# Shaping a minibinder against a PadR domain protein

Our target was the transcription regulator PadR N-terminal domain-containing protein from Phytohabitans suffuscus, or possibly just one domain of it. The site spanned loops, strands and part of a helix, mixing nonpolar surface with acidic and basic side chains.

Here is the target sequence: MPHNPGRLVLTLTMAKVLRPFLEEPCAPRYGAELIKKTGIPSGTMYPLLKQLRRAGYVESWKEDVDASDAKRPVRTMYLITALGRREAHQQLTELFAQILPRPNPPTVTDPGGILGGA

And here is the 91-residue minibinder we started from: MVEKAKELFDKAEILIEENKFEEAFDVFEEVKPILEKLGGKIRVNYMYRFFESIKREVKVTGKTEANQEFLFTFLNALRKLLPKIERRLAQ

This is the structural model for those sequences.
């Protein structure tokens, strides 16, 4: 708590990492799958996943299969949290509003022609 | 078993609509072992991690429209599992 000075502000690259989960929120993914789907290389992906996990936007766990009996490393599974989904939606919506500002359409003060039928 | 899961899904939907989240949580816990038997324990347990995160979010932020939507999203994901199971059982 004292070490959470504020929410994690999502970069575009972080949003790209989250996009597979925004499409299918109940479908966990492992790191190599995320790399393939996003094109983000492992040297960037895993630090991003660590940041997302520390912020509580993503959780991770070791896969719960007999993969260790197949003499390969047990994969780490990742899944977006409800917090992460909420934050992604809020921050992307805010970013969209900043990119496409609409607050100053010309006031249609005239010419009576727009609504001025009568 | 499939029919019982469908009944529990319908019950959960009504409870979510009525903002009775804690009762909906109980229904999701009741249907979980049925789904594990039908669709596989590992897949169902992974899907339920998103549900567990919804419960945490509700504890922190309360009964919000966002949390209600997350519960509907989870319910819909579980509902989509049943047709796949039914097709496999018919084979």
């Amino acid at each position: 708590m004292p070490h959470n000075p504020g929410r994690l502000v999502l970069t575009l690259t972080m949003a790209k990492v989250l996009r597979p989960f925004l499409e299918e929120p109940c479908a966990p993914r492992y790191g190599a799958e995320l790399i393939k789907k996003t094109g983000i290389p492992s040297g960037t992906m895993y630090p991003l996943l660590k940041q997302l996990r520390r912020a509580g936007y993503v959780e991770s766990w070791k896969e719960d299969v007999d993969a260790s009996d197949a003499k390969r490393p047990v994969r780490t599974m990742y899944l977006i949290t409800a917090l992460g989904r909420r934050e992604a939606h809020q921050q992307l919506t805010e970013l969209f509003a900043q990119i496409l500002p609409r607050p100053n359409p010309p006031t249609v003060t005239d010419p009576g022609g727009i609504l001025g039928g009568a | 078993m499939v029919e019982k899961a469908k009944e529990l899904f319908d019950k959960a939907e009504i409870l979510i609509e009525e903002n009775k989240f804690e009762e909906a949580f109980d229904v999701f816990e009741e249907v979980k072992p049925i789904l594990e038997k039908l669709g596989g324990k590992i897949r169902v347990n992974y899907m339920y991690r998103f549900f567990e995160s919804i419960k945490r979010e509700v504890k922190v932020t309360g009964k919000t429209e966002a949390n209600q939507e997350f519960l509907f999203t989870f319910l819909n994901a579980l509902r989509k599992l049943l047709p796949k199971i039914e097709r496999r059982l018919a084979q």

Every structure and binding verdict here came from computation, and none from experiment.

At the start, the binder met the target through its third and fourth helices. They faced the target's Pro25, Cys26 and Pro28 in a loop, its Glu59 and Trp61 in a strand, and its helical stretch from Ala82 to Arg86. Each trial made one edit to the best design so far, which I will call the baseline.

## Trial 1: threonine 61 to glutamine

Changing threonine 61 to glutamine was predicted to improve binding. Both side chains, on the binder's third helix, only grazed the target's Arg86, so the contacts offered no clear explanation. The edit was carried into the baseline.

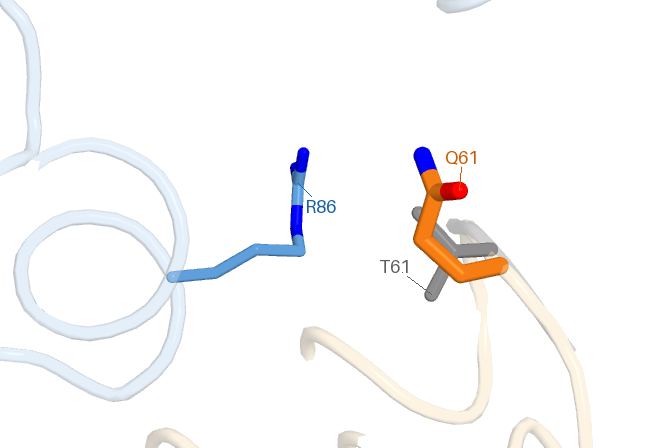
Threonine 61 to glutamine beside target Arg86, with the old side chain gray, the new one orange and the target blue. Each close-up shows one of several predicted models, with close polar atoms joined by dashes; some don't hold up in repeat predictions, and the text doesn't count them.

## Trial 2: phenylalanine 74 to serine

With phenylalanine 74 changed to serine, predicted affinity decreased. This fourth-helix position hardly reached the target's Cys26 before or after. Perhaps the large ring supported the binder's own packing, but the interface did not tell us. Phenylalanine stayed.

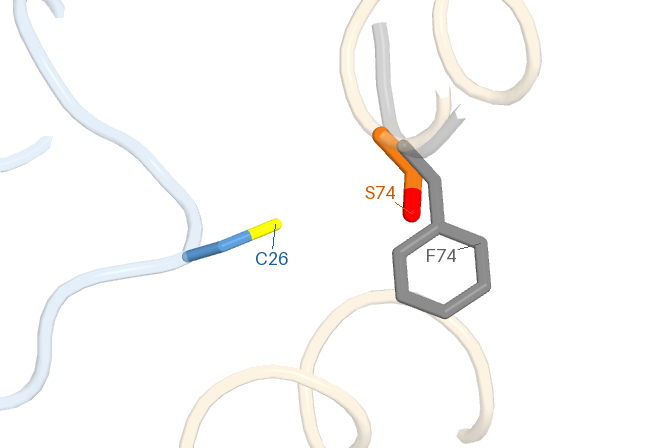
Phenylalanine 74 to serine, with target Cys26.

## Trial 3: arginine 49 to tyrosine

The design taking arginine 49 to tyrosine was predicted to bind worse. From the third helix, either residue rested against the target's Trp61, so no lost contact accounted for the result. Arginine's positive charge may have suited a surface that also held the target's Glu59. The edit was dropped.

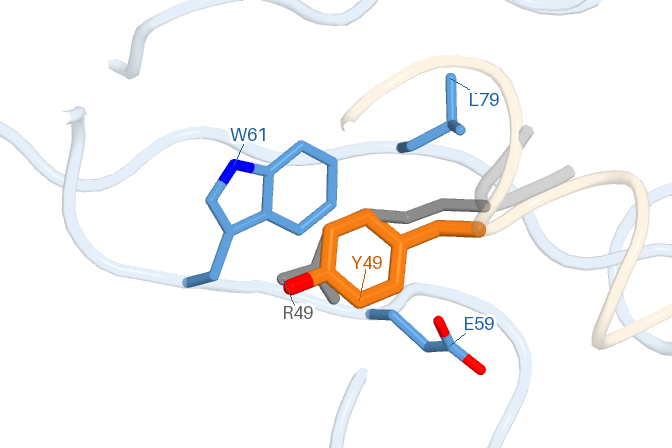
Arginine 49 to tyrosine, with target Glu59, Trp61 and Leu79.

## Trial 4: isoleucine 54 to valine

Trimming isoleucine 54 to valine left predicted binding essentially unchanged. On the third helix, valine settled against the target's Ala82, which isoleucine had only brushed, while the binder's Phe50 lost touch with the target's Pro25. The gain and loss may have cancelled, and the baseline kept isoleucine.

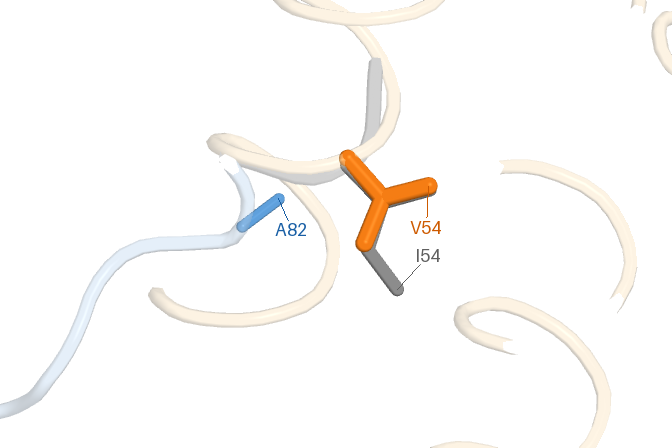
Isoleucine 54 to valine, with target Ala82.

## Trial 5: glutamate 57 to glutamine

Changing glutamate 57 to glutamine was predicted to impair binding severely. This third-helix residue still lay against the target's Ala82 and Leu83, but its salt bridge to the target's Arg86 was gone. A new hydrogen bond from the binder's Gln61 to that arginine did not compensate. Because glutamine has nearly the shape of glutamate, the missing charge was the likely cause. Glutamate stayed.

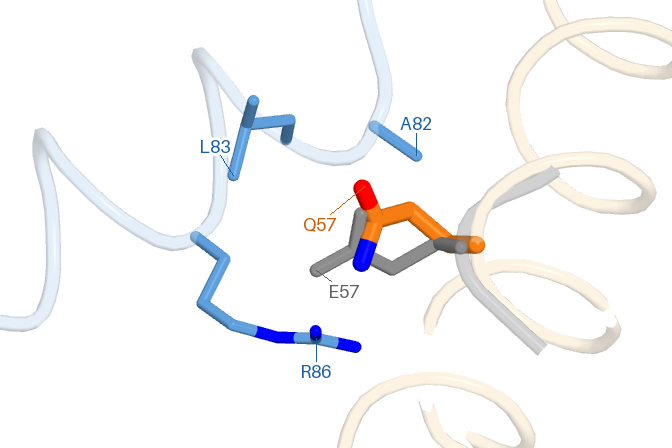
Glutamate 57 to glutamine, with target Ala82, Leu83 and Arg86.

## Trial 6: phenylalanine 50 to valine

When phenylalanine 50 went to valine, predicted binding was reduced. From the third helix, the ring had covered the target's Pro25, Cys26, Thr81 and Ala82, whereas valine reached only Cys26 and Leu79. Nearby contacts shifted too, and the binder's Glu69 gained a salt bridge to the target's Arg85. Still, valine seemed unable to span the target's loop and helix, and it was not kept.

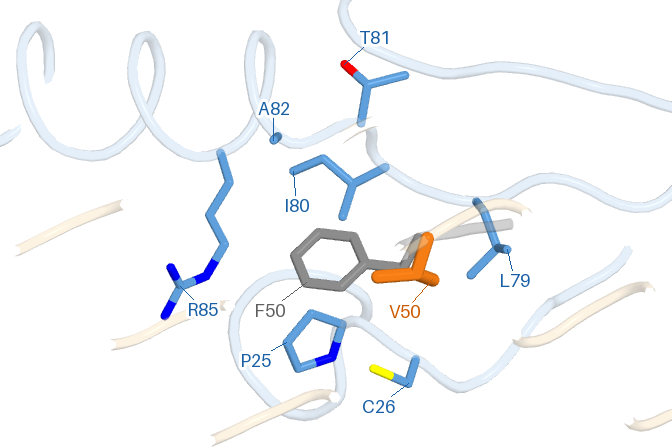
Phenylalanine 50 to valine, with target Pro25, Cys26, Leu79, Thr81 and Ala82 among the residues drawn.

## Trial 7: tyrosine 46 to arginine

Switching tyrosine 46 to arginine made predicted affinity decrease sharply. This third-helix tyrosine had leaned on the target's Pro28 and Trp61 and hydrogen-bonded to the backbone of its Asp64. Arginine retained only the proline contact. A rigid ring tipped with a hydroxyl can pack and bond at once, and the flexible arginine apparently could not stand in for it. The baseline held.

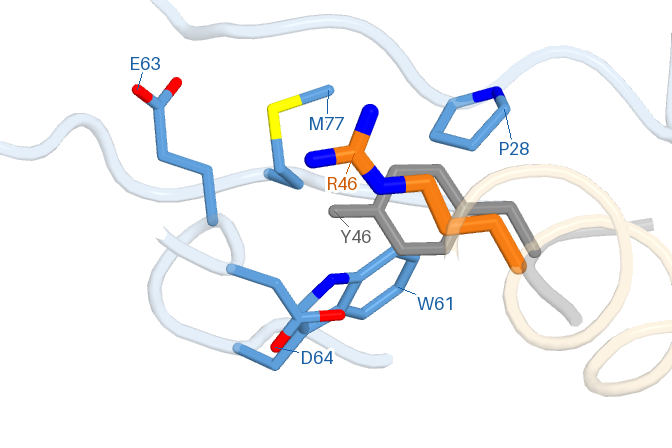
Tyrosine 46 to arginine, with target Pro28, Trp61, Glu63, Asp64 and Met77.

## Trial 8: lysine 63 to asparagine

After lysine 63 was changed to asparagine, predicted binding was about the same. The position sat in a binder loop, and neither residue made lasting contact with the target, which probably explained the indifference. Lysine remained.

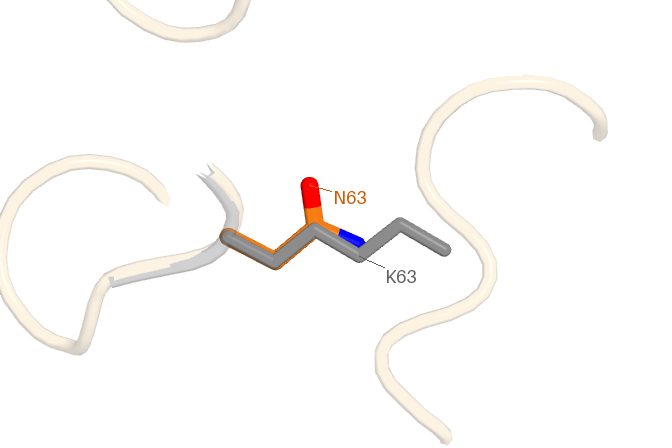
Lysine 63 to asparagine, with no target residue near enough to draw.

## Trial 9: phenylalanine 70 to histidine

With phenylalanine 70 changed to histidine, predicted affinity increased. From the fourth helix, phenylalanine had pressed against the target's Ala82, Arg85 and Arg86. Histidine gave up Arg86, kept the other packing, and added hydrogen bonds to Arg85 and the backbone of Ala82.

Its neighbours joined in. The binder's Glu69 formed a salt bridge with the target's Arg85, and the binder's Thr73 both touched and hydrogen-bonded to that arginine. My reading is that a ring carrying nitrogens could satisfy polar groups that phenylalanine merely covered. Histidine joined Gln61 in the baseline.

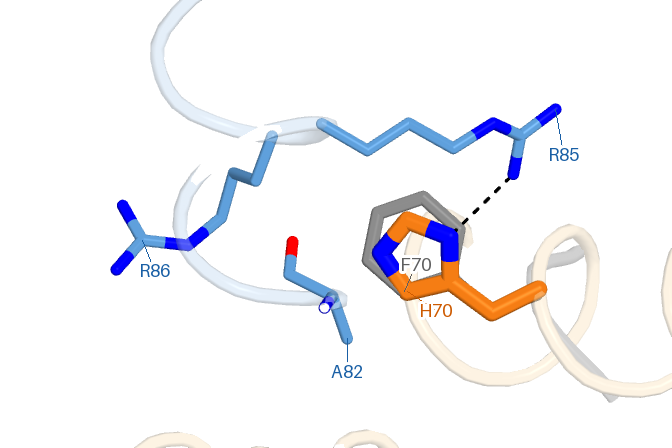
Phenylalanine 70 to histidine, with target Ala82, Arg85 and Arg86.

## Trial 10: arginine 49 to glutamine

Changing arginine 49 to glutamine was predicted to impair binding. In this baseline, arginine lay along both Glu59 and Trp61 of the target, and glutamine kept only the tryptophan. Like tyrosine earlier, glutamine was neutral, which suggested that a long, positive side chain suited the spot beside that glutamate. Arginine was retained.

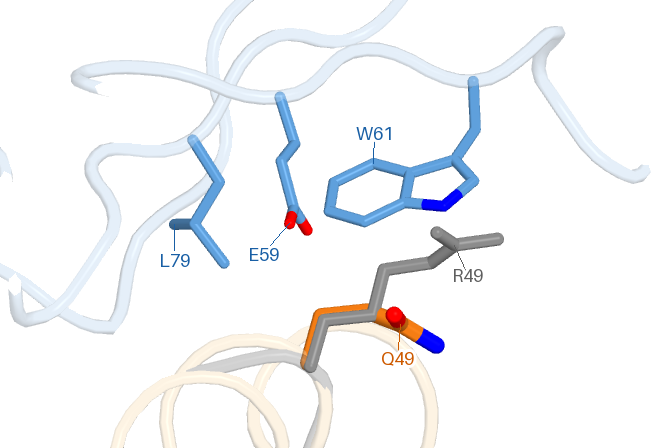
Arginine 49 to glutamine, with target Glu59, Trp61 and Leu79.

## Trial 11: threonine 73 to serine

Taking threonine 73 to serine left predicted affinity roughly where it was. Without its methyl group, this fourth-helix residue lost packing against the target's Pro25 and Arg85, but it still hydrogen-bonded to Arg85. That packing therefore seemed dispensable. The baseline kept threonine.

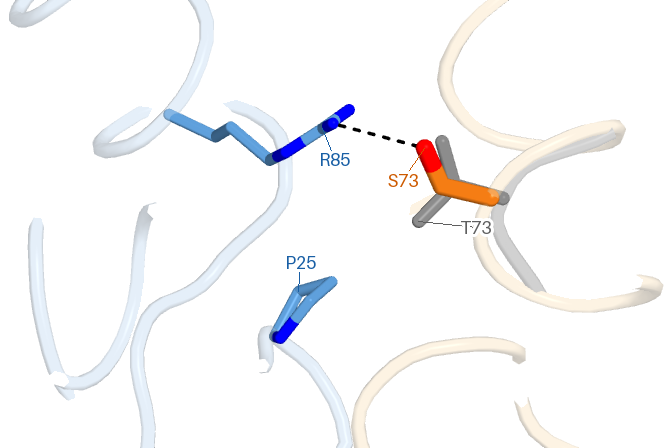
Threonine 73 to serine, with target Pro25 and Arg85.

## Trial 12: glutamate 57 to lysine

The design taking glutamate 57 to lysine was predicted to bind far worse. It could not be placed reliably on the target, so there were no new contacts to read. Glutamate had paired with the target's Arg86, and reversing the charge plausibly turned attraction into repulsion. The edit was discarded.

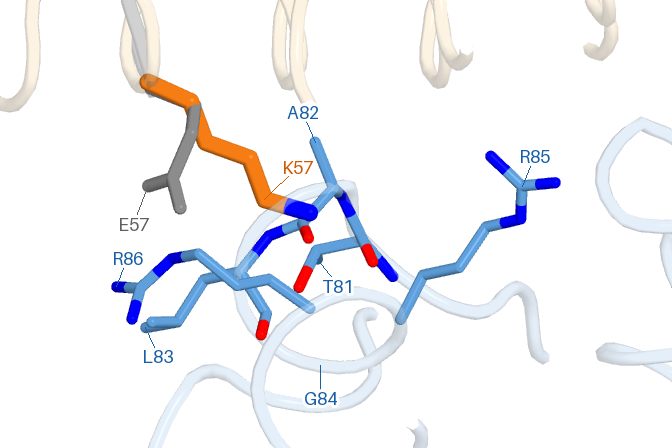
Glutamate 57 to lysine, laid onto the earlier design's pose, with target Thr81 through Arg86.

## Trial 13: histidine 70 to leucine

When histidine 70 went to leucine, predicted binding was greatly reduced. Leucine still sat against the target's Ala82 and Arg85, but its side chain could hydrogen-bond to neither, and the binder's Thr73 lost its bond to Arg85 as well. This supported the idea that the position needed polar atoms as well as bulk. Histidine stayed.

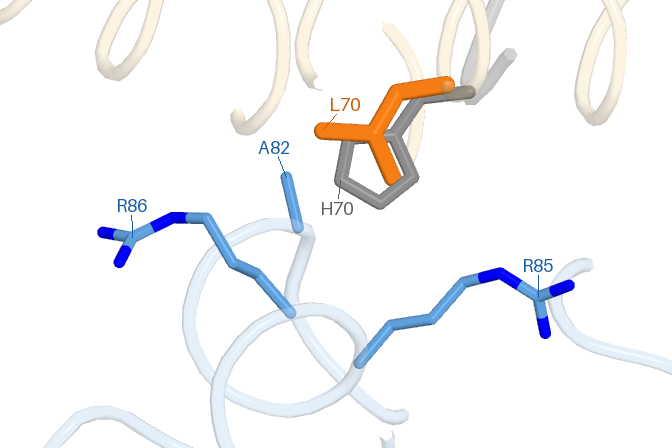
Histidine 70 to leucine, with target Ala82, Arg85 and Arg86.

## Trial 14: serine 53 to glutamine

Changing serine 53 to glutamine made predicted affinity decrease steeply. On the third helix, serine had nestled against the target's Thr81 and hydrogen-bonded to the backbone of its Ala82. The variant gave no trustworthy bound arrangement, so I can only infer that glutamine was too long for such a close approach. Serine remained.

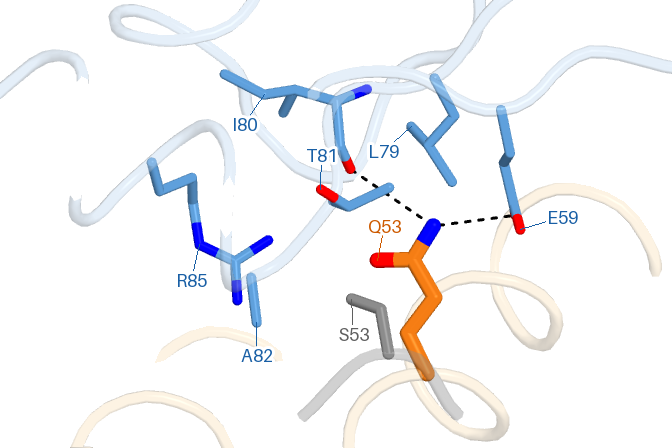
Serine 53 to glutamine, with target Glu59, Leu79, Ile80, Thr81, Ala82 and Arg85.

## Trial 15: glutamate 69 to glutamine

With glutamate 69 changed to glutamine, predicted binding was effectively unchanged. This fourth-helix residue's salt bridge with the target's Arg85 faded to a glancing contact, while the binder's Tyr46 gained a hydrogen bond to the target's Asp64. Either the bridge contributed little or the new bond offset its loss. Notice how differently the same substitution fared at binder position 57. The baseline kept glutamate.

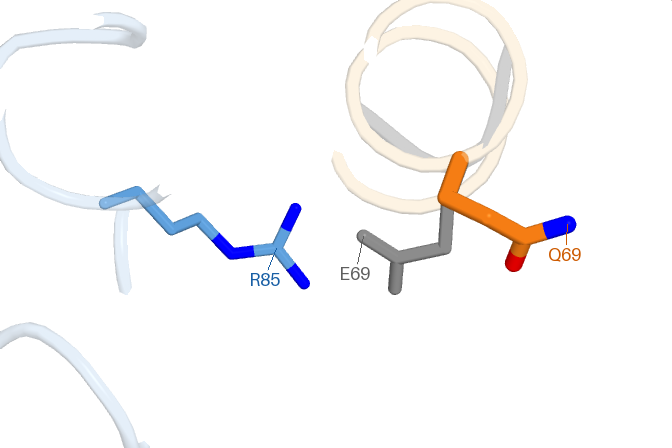
Glutamate 69 to glutamine, with target Arg85.

## Trial 16: phenylalanine 50 to isoleucine

Switching phenylalanine 50 to isoleucine was predicted to impair binding heavily. The ring had touched the target's Pro25, Cys26, Thr81, Ala82 and Arg85, whereas isoleucine met Glu59, Leu79 and Thr81. The binder's Tyr46 and His70 also lost their hydrogen bonds to the target's backbone, and its Thr73 stopped packing against the target's Arg85. As with valine, a branched side chain seemed a poor substitute for a flat ring, and here the disturbance spread. The edit was dropped.

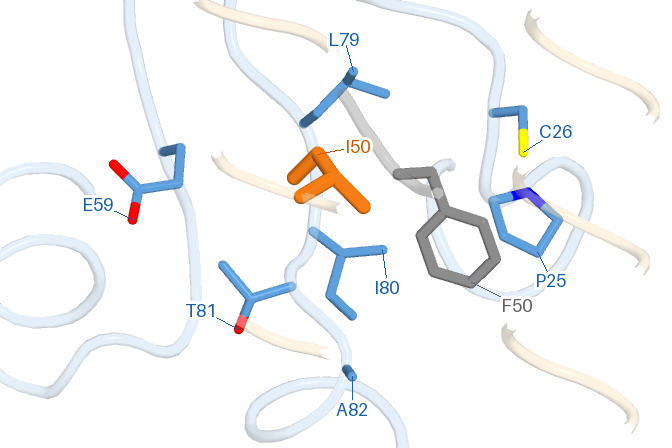
Phenylalanine 50 to isoleucine, with target Pro25, Cys26, Glu59 and Leu79 through Ala82.

## Trial 17: glutamate 57 to leucine

The design taking glutamate 57 to leucine was predicted to bind worse. Leucine kept contact with the target's Ala82 and Leu83, and the binder's Ile54 now also met that alanine, but the salt bridge to the target's Arg86 was lost. Better nonpolar packing may explain why the penalty was milder than with glutamine or lysine. Glutamate stayed.

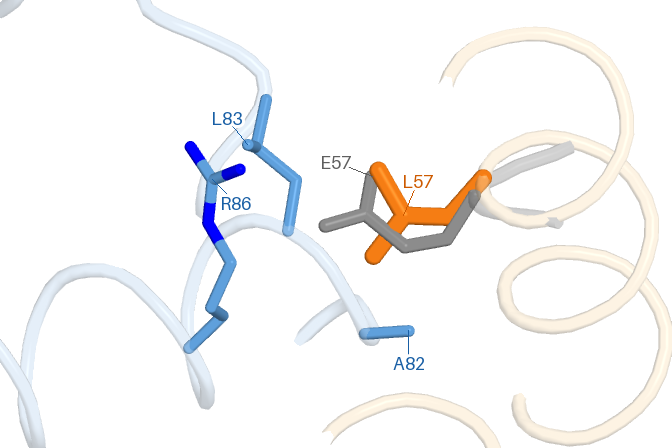
Glutamate 57 to leucine, with target Ala82, Leu83 and Arg86.

## Threonine 61 to glutamine with phenylalanine 70 to histidine

The best design overall carried these two edits, and it was predicted to bind far better than the starting design, with a confidently modelled interface.

Here is its sequence: MVEKAKELFDKAEILIEENKFEEAFDVFEEVKPILEKLGGKIRVNYMYRFFESIKREVKVQGKTEANQEHLFTFLNALRKLLPKIERRLAQ

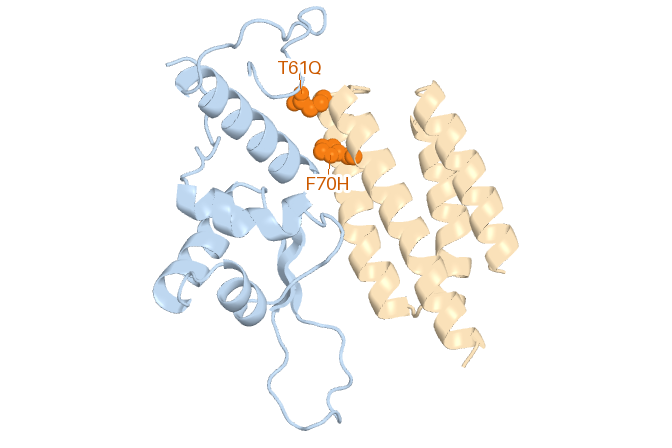
The whole final complex, with the target pale blue, the binder pale orange and the side chains that differ from the start as orange spheres.

So what did this target want from a binder? Along the binder's third helix, the predictions favored aromatic rings at positions 46 and 50: a tyrosine reaching the target's Trp61 and Asp64 backbone, and a phenylalanine spanning the target's loop and helix. They also favored a long, positive arginine at 49, a small, hydrogen-bonding serine at 53, and a negative glutamate at 57 facing the target's Arg86. Glutamine was preferred to threonine at binder position 61 and rested against that same arginine in the final model, though the reason for its benefit remained unclear.

On the binder's fourth helix, the predictions favored a polar ring, histidine, at 70, bonding to the target's Arg85 and Ala82 backbone, and phenylalanine over serine at 74. Binder positions 54, 63, 69 and 73 each tolerated the one substitution tried. The changes to avoid, by these predictions, were above all replacing the rings at 46 and 50, putting a long side chain at 53, removing or reversing the charge at 57, and giving up the hydrogen bonds at 70.